# Mutating a nanobody against an Avd-like protein

The target is an Avd-like protein, or possibly one domain of it. The site is a largely helical surface with some adjoining loop, mixing aromatic and aliphatic side chains with polar and acidic ones.

Target sequence: MALAKDLQIYKDTFELVDKLTAMKVGFPRMYRYDLGEKMTSVALELFEYIQLANMYADNRHQYMMGFRVKFELLKTILRLCFKRKLFSEKQAADICRLTTIIGRQATAWGNSKKG

Starting nanobody: QVQLVESGGGLVQPGGSLRLSCAASGSLFRYSLMGWYRQAPGKQRELVAHITYSGITHYADSVKGRFTISRDNAKNTVYLQMNSLKPEDTAVYYCNEKLLGFARLLGLADDDENSWGQGTQVTVSS

Structure prediction before any mutation:
Amino acid sequence: MALAKDLQIYKDTFELVDKLTAMKVGFPRMYRYDLGEKMTSVALELFEYIQLANMYADNRHQYMMGFRVKFELLKTILRLCFKRKLFSEKQAADICRLTTIIGRQATAWGNSKKG
Amino acid sequence: QVQLVESGGGLVQPGGSLRLSCAASGSLFRYSLMGWYRQAPGKQRELVAHITYSGITHYADSVKGRFTISRDNAKNTVYLQMNSLKPEDTAVYYCNEKLLGFARLLGLADDDENSWGQGTQVTVSS
């Protein structure tokens, strides 16, 4: 069993969460403690699903379905942040690149062969 | 620095219920996969249940539908509600904290850290 930290989906999700956590610091106070906090909270939840999907291969599909639900919620929150101009053009591009990659990885991993 | 203290064990008749508690002291509770393991005499320690900070759970097949793991993040406490107990559930129950890899990347912990409590005895007998 591979360590969770060695999985590509883990690495890409970490990069996303790291960037979002850093970007939240720059949010105006009125957004930081509601929208910003929700953004980072949901993003951290993704790691919990990755950990469980790695630990319990027989339940991987189930945990990756949970991952997908939270990932869609995260993308909705990010779209709200974009609408409120809380991200620069460069930051938005980085976020879109990572969310595209992670989405494909999650689908592939959730559908991988059962052991 | 993390200390895990279990309580709630005891003697109960088959079909009975017990609720185990695990009080955790330490600042890493948010980044922890908390769990319960058990070890019967002459057997290896086995997983009973895990719960993440956000409440995502996993149960061993032998306890599904009978046991419920929960956590109170404000009190840094994890619970195991055990219903419909069977003699086969007799064991020492251990609380476990496994730090998620994100904690390591933040510099809060070393790789592969696990913490264990002292254990609490659960005995199911007629």

The structures are all computed, and each mutation's effect is inferred from the modelled interface rather than measured. Numbering runs sequentially along each chain, with no antibody scheme. Residues are the nanobody's unless marked as the target's, and "the parent" is the best design so far.

## H50I and G101Y

Here's my read on H50I with G101Y: probably a gain in predicted affinity. In CDR2, isoleucine trades a hydrogen bond to target Y56 for nonpolar contact with it. In CDR3, G101 only grazes target Y10, whereas tyrosine lies against target K5 and Y10 and makes a backbone hydrogen bond with target Q51. Filling that space plausibly helps, though the pair shares the credit. Both carry forward.

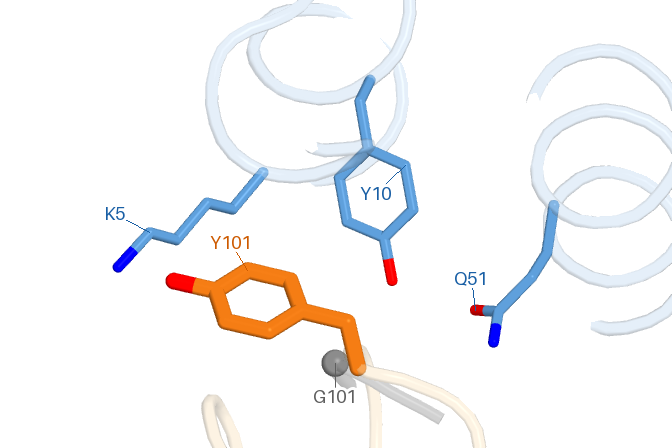
G101Y near target K5, Y10 and Q51, with the old side chain gray, the new one orange and target residues blue. Throughout, dashed lines are the polar contacts of just the one model drawn; the discussion ignores those that don't recur across predictions.

## H58V and L105F

Assuming the binder acquires H58V and L105F, the complex is predicted to be less stable. Valine in CDR2 touches target L52, Y56 and Y63 but cannot keep histidine's hydrogen bond to Y63, and neighbouring I56 and T57 lose that tyrosine too. In CDR3, F105 keeps target F14 but drops target Y10. Either mutation could be responsible.

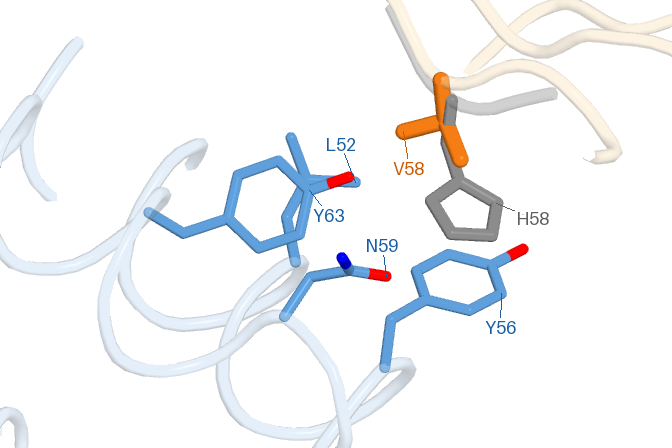
H58V beside target L52, Y56, N59 and Y63.

## T52R and L100S

Judged against the parent, T52R with L100S confers greatly diminished predicted binding. T52 in CDR2 normally hydrogen-bonds to target E48 and nestles against target L52, while L100 in CDR3 leans on target E48 and Q51. The variant cannot be placed reliably, so I can't read its contacts. Arginine may simply be too long, however attractive its charge looks.

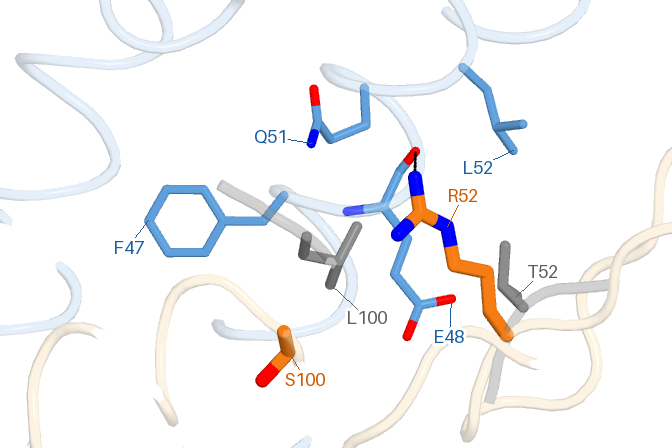
T52R and L100S with target F47, E48, Q51 and L52.

## I50F

The I50F mutation severely compromises predicted affinity. Phenylalanine keeps isoleucine's contact with target Y56 and adds target L52, while L33 in CDR1 loses target Q51. The contacts hardly explain so large a drop; my guess is that the ring crowds the interface.

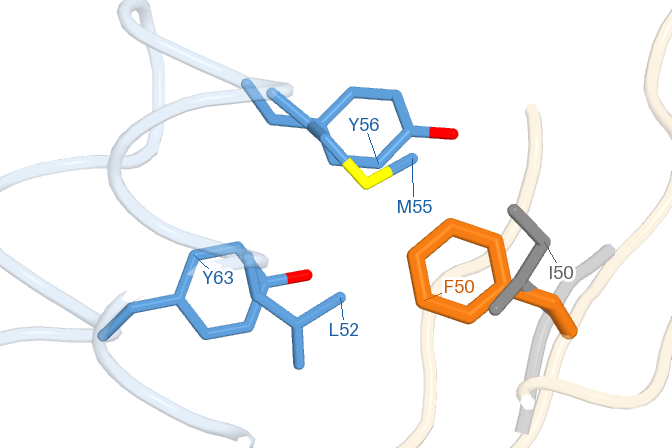
I50F among target L52, M55, Y56 and Y63.

## S54Y and I56F

With S54Y and I56F in place, the binder is expected to underperform the parent badly. In the parent's CDR2, S54 hydrogen-bonds to target E48, and I56 fits against target Y49, L52 and Y63. No trustworthy arrangement emerges with the two aromatics, which suggests that at least one is too bulky.

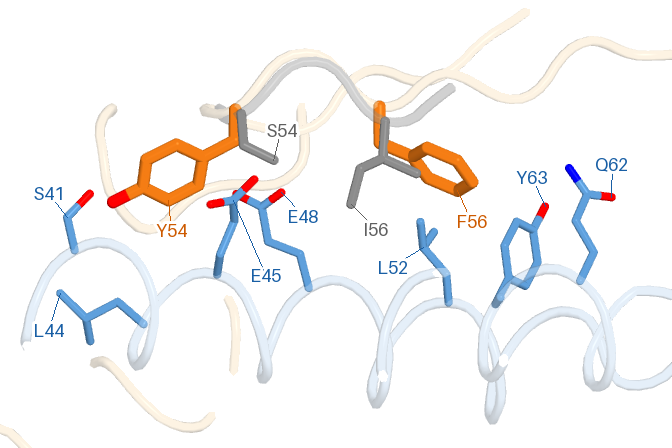
S54Y and I56F near target E45, E48, L52 and Y63.

## L100S and L105V

My read on L100S with L105V: the pair is predicted to give tighter binding. Serine gives up leucine's contact with target E48 and only brushes target Q51. Valine keeps target F14 and swaps target Y10 for F47. Nearby, L99 gains a backbone hydrogen bond with target Q51 and Y101 reaches target F47, although F102 loses target Y10 and F14.

The smaller side chains seem to let CDR3 reseat, and both carry forward. Since L100S is tolerated here, T52R becomes the likelier culprit in their earlier pairing.

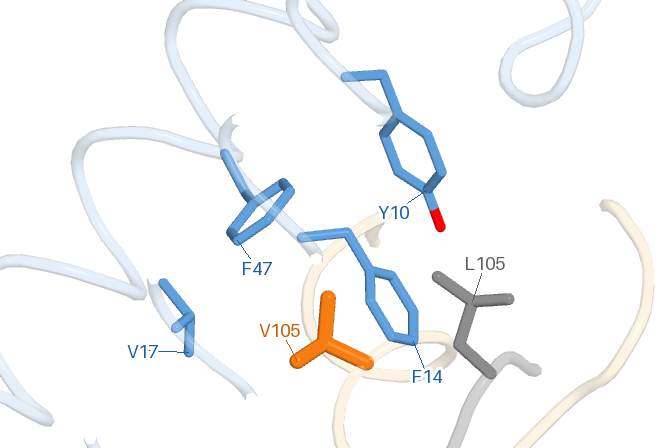
L105V with target Y10, F14, V17 and F47, the old binder laid onto the new pose.

## T52G and Y53D

If the binder takes on T52G and Y53D, the modelled complex is much less stable. Glycine loses threonine's hydrogen bond to target E48 and its contact with target L52. Aspartate keeps the backbone bond to target E48 but lacks tyrosine's contact with target L44. F102 also lets go of target A43 and F47. Lost packing and added negative charge near a glutamate could both contribute.

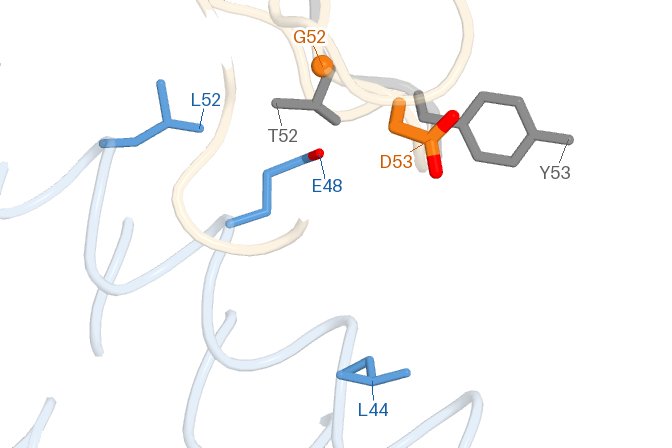
T52G and Y53D beside target L44, E48 and L52.

## K98R

Relative to the parent, K98R confers no real change in predicted binding. Both side chains rest against target M55 from CDR3, presumably through their aliphatic stems, and arginine finds no new partner. The parent keeps lysine.

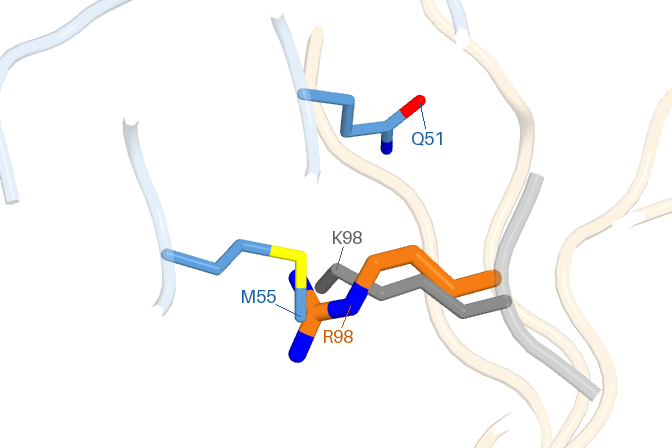
K98R near target Q51 and M55.

## L99P

The L99P mutation boosts predicted affinity. The backbone hydrogen bond with target Q51 survives, Y31 in CDR1 gains target L44, and V105 gains target Y10. Proline adds no contact of its own, so I suspect it holds CDR3 in a favorable shape. It joins the parent.

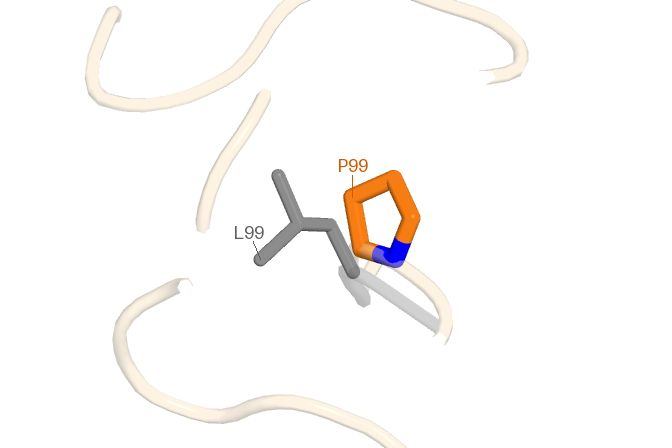
L99P, with no target residue close enough to be drawn.

## S100L and Y101G

Carrying S100L and Y101G, the binder is predicted to fall far below the parent. Leucine reaches target F47, E48 and Q51, much more than serine does. But by now Y101 sits among target A4, Y10, F47, I50 and Q51 and hydrogen-bonds to target N54, and glycine leaves only glancing contacts. Leucine apparently cannot make up for that.

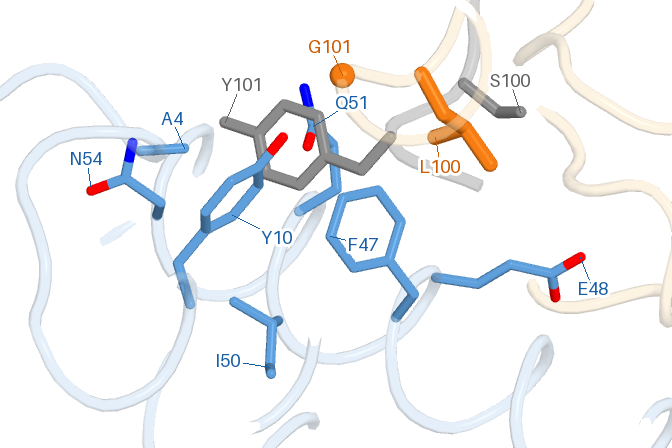
S100L and Y101G with target A4, Y10, F47, E48, I50, Q51 and N54.

## S100G

As for S100G, my read is probably no real difference in predicted affinity. Serine and glycine both just skim target Q51, so the hydroxyl seems to contribute little. Serine stays.

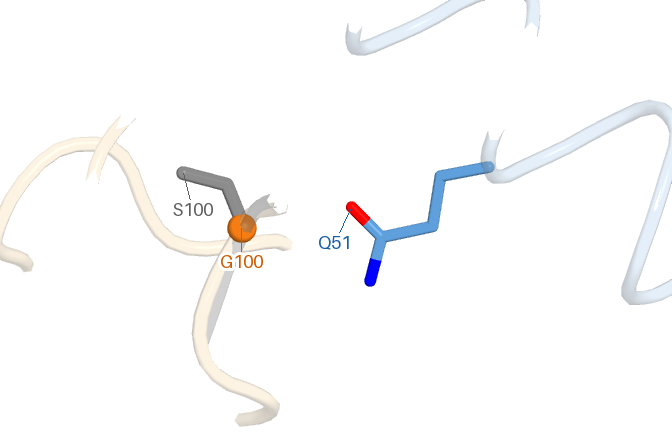
S100G next to target Q51.

## Y101G

Assuming the binder acquires Y101G alone, the complex is expected to be far less stable. The backbone hydrogen bond with target Q51 remains, but the ring's packing and the bond to target N54 vanish. New contacts from F102 and R104 don't compensate. This isolates the tyrosine side chain as an anchor, and its removal could account for the drop seen alongside S100L.

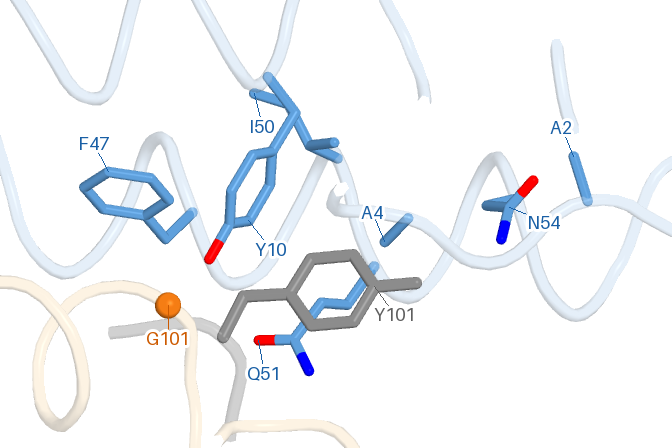
Y101G among target A4, Y10, F47, I50, Q51 and N54.

## S54D and F102M

Compared with the parent, S54D with F102M confers weaker predicted binding. Aspartate loses serine's side-chain hydrogen bond to target E48 and puts negative charge beside target E45 and E48. In CDR3, methionine keeps target L44 but exchanges target A43 and F47 for those same glutamates. Repulsion and poorer hydrophobic packing are both plausible, and this variant can't separate them.

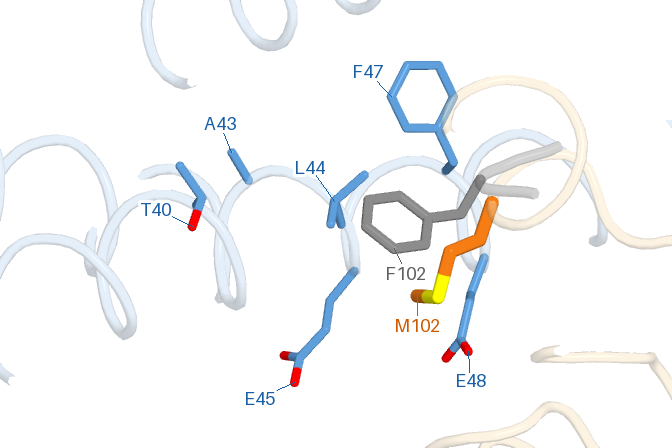
F102M near target A43, L44, E45, F47 and E48.

## T52D

The T52D mutation sharply compromises predicted affinity, leaving no dependable binding geometry. Threonine offers a hydroxyl to target E48 and a compact surface to target L52, whereas aspartate would likely repel the former and suit the latter poorly. Together with the arginine and glycine variants, this suggests the position needs both a close fit and a neutral hydrogen-bond donor.

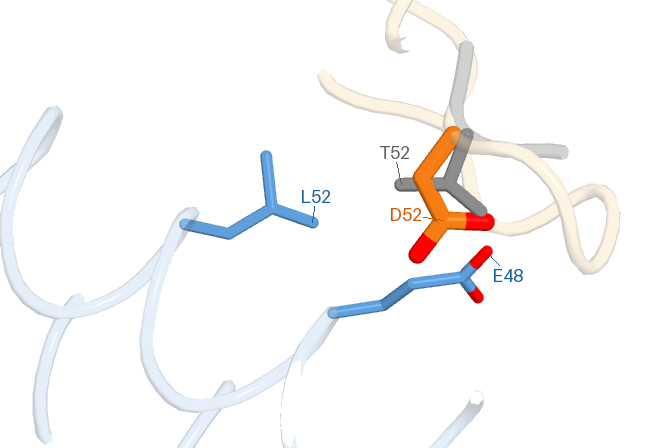
T52D with target E48 and L52, the variant laid onto the earlier design's pose.

## S54R and S100N

With S54R and S100N in place, the binder is expected to trail the parent by a wide margin. Arginine replaces serine's side-chain hydrogen bond with a salt bridge to target E48, while asparagine, like serine, makes little contact with target Q51. Meanwhile P99 loses its backbone bond to target Q51, Y31 loses target L44, and H58 loses target N59. Either mutation may unsettle the loops, and the salt bridge doesn't rescue the pair.

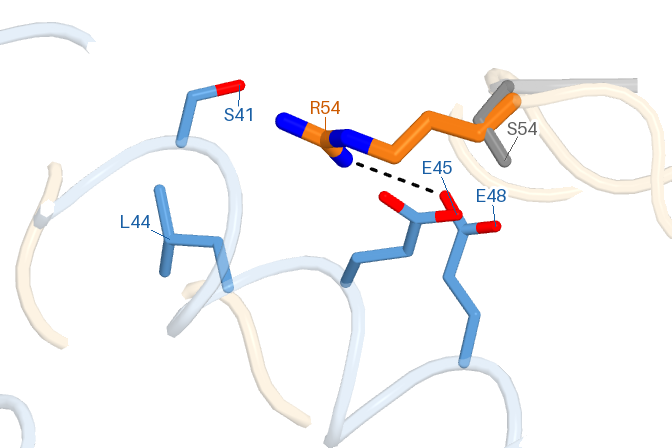
S54R near target S41, L44, E45 and E48.

## What this target wants from a binder

The best design carries H50I, L99P, L100S, G101Y and L105V. Its interface is confidently modelled, and it is predicted to bind far better than the starting nanobody.

Final sequence: QVQLVESGGGLVQPGGSLRLSCAASGSLFRYSLMGWYRQAPGKQRELVAIITYSGITHYADSVKGRFTISRDNAKNTVYLQMNSLKPEDTAVYYCNEKPSYFARVLGLADDDENSWGQGTQVTVSS

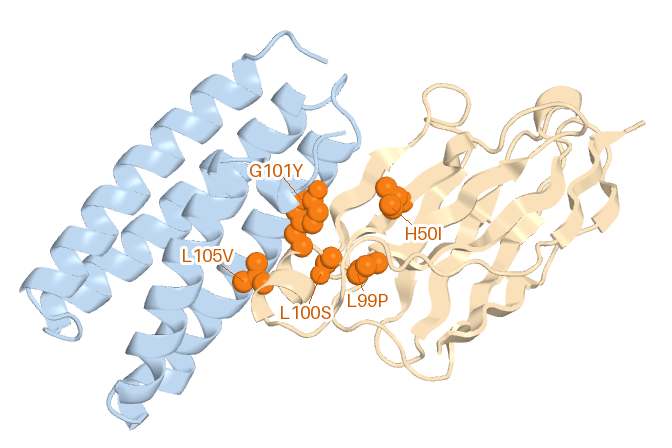
The final complex, with the target pale blue, the binder pale orange and side chains that differ from the start as orange spheres.

In CDR3, the predictions favor tyrosine at 101, filling the space around target Y10, F47, I50 and Q51 and hydrogen-bonding to target N54. They also favor proline at 99 and accept serine or glycine at 100. F102 and V105 cover the hydrophobic patch around target F47, though neither is tested alone. Lysine and arginine serve equally at 98.

In CDR2, they favor small, neutral hydrogen-bond donors facing target E48, namely T52 and S54. Around target L52, Y56 and Y63, the preferred set is aliphatic I50 and I56 with hydrogen-bonding H58.

The clearest things to avoid are removing the ring at 101, phenylalanine at 50 and aspartate at 52. Every variant with a charged or bulky residue at 52 or 54 also fares worse in the predictions, mostly in paired mutations, so a nearby target glutamate is not reason enough to add arginine.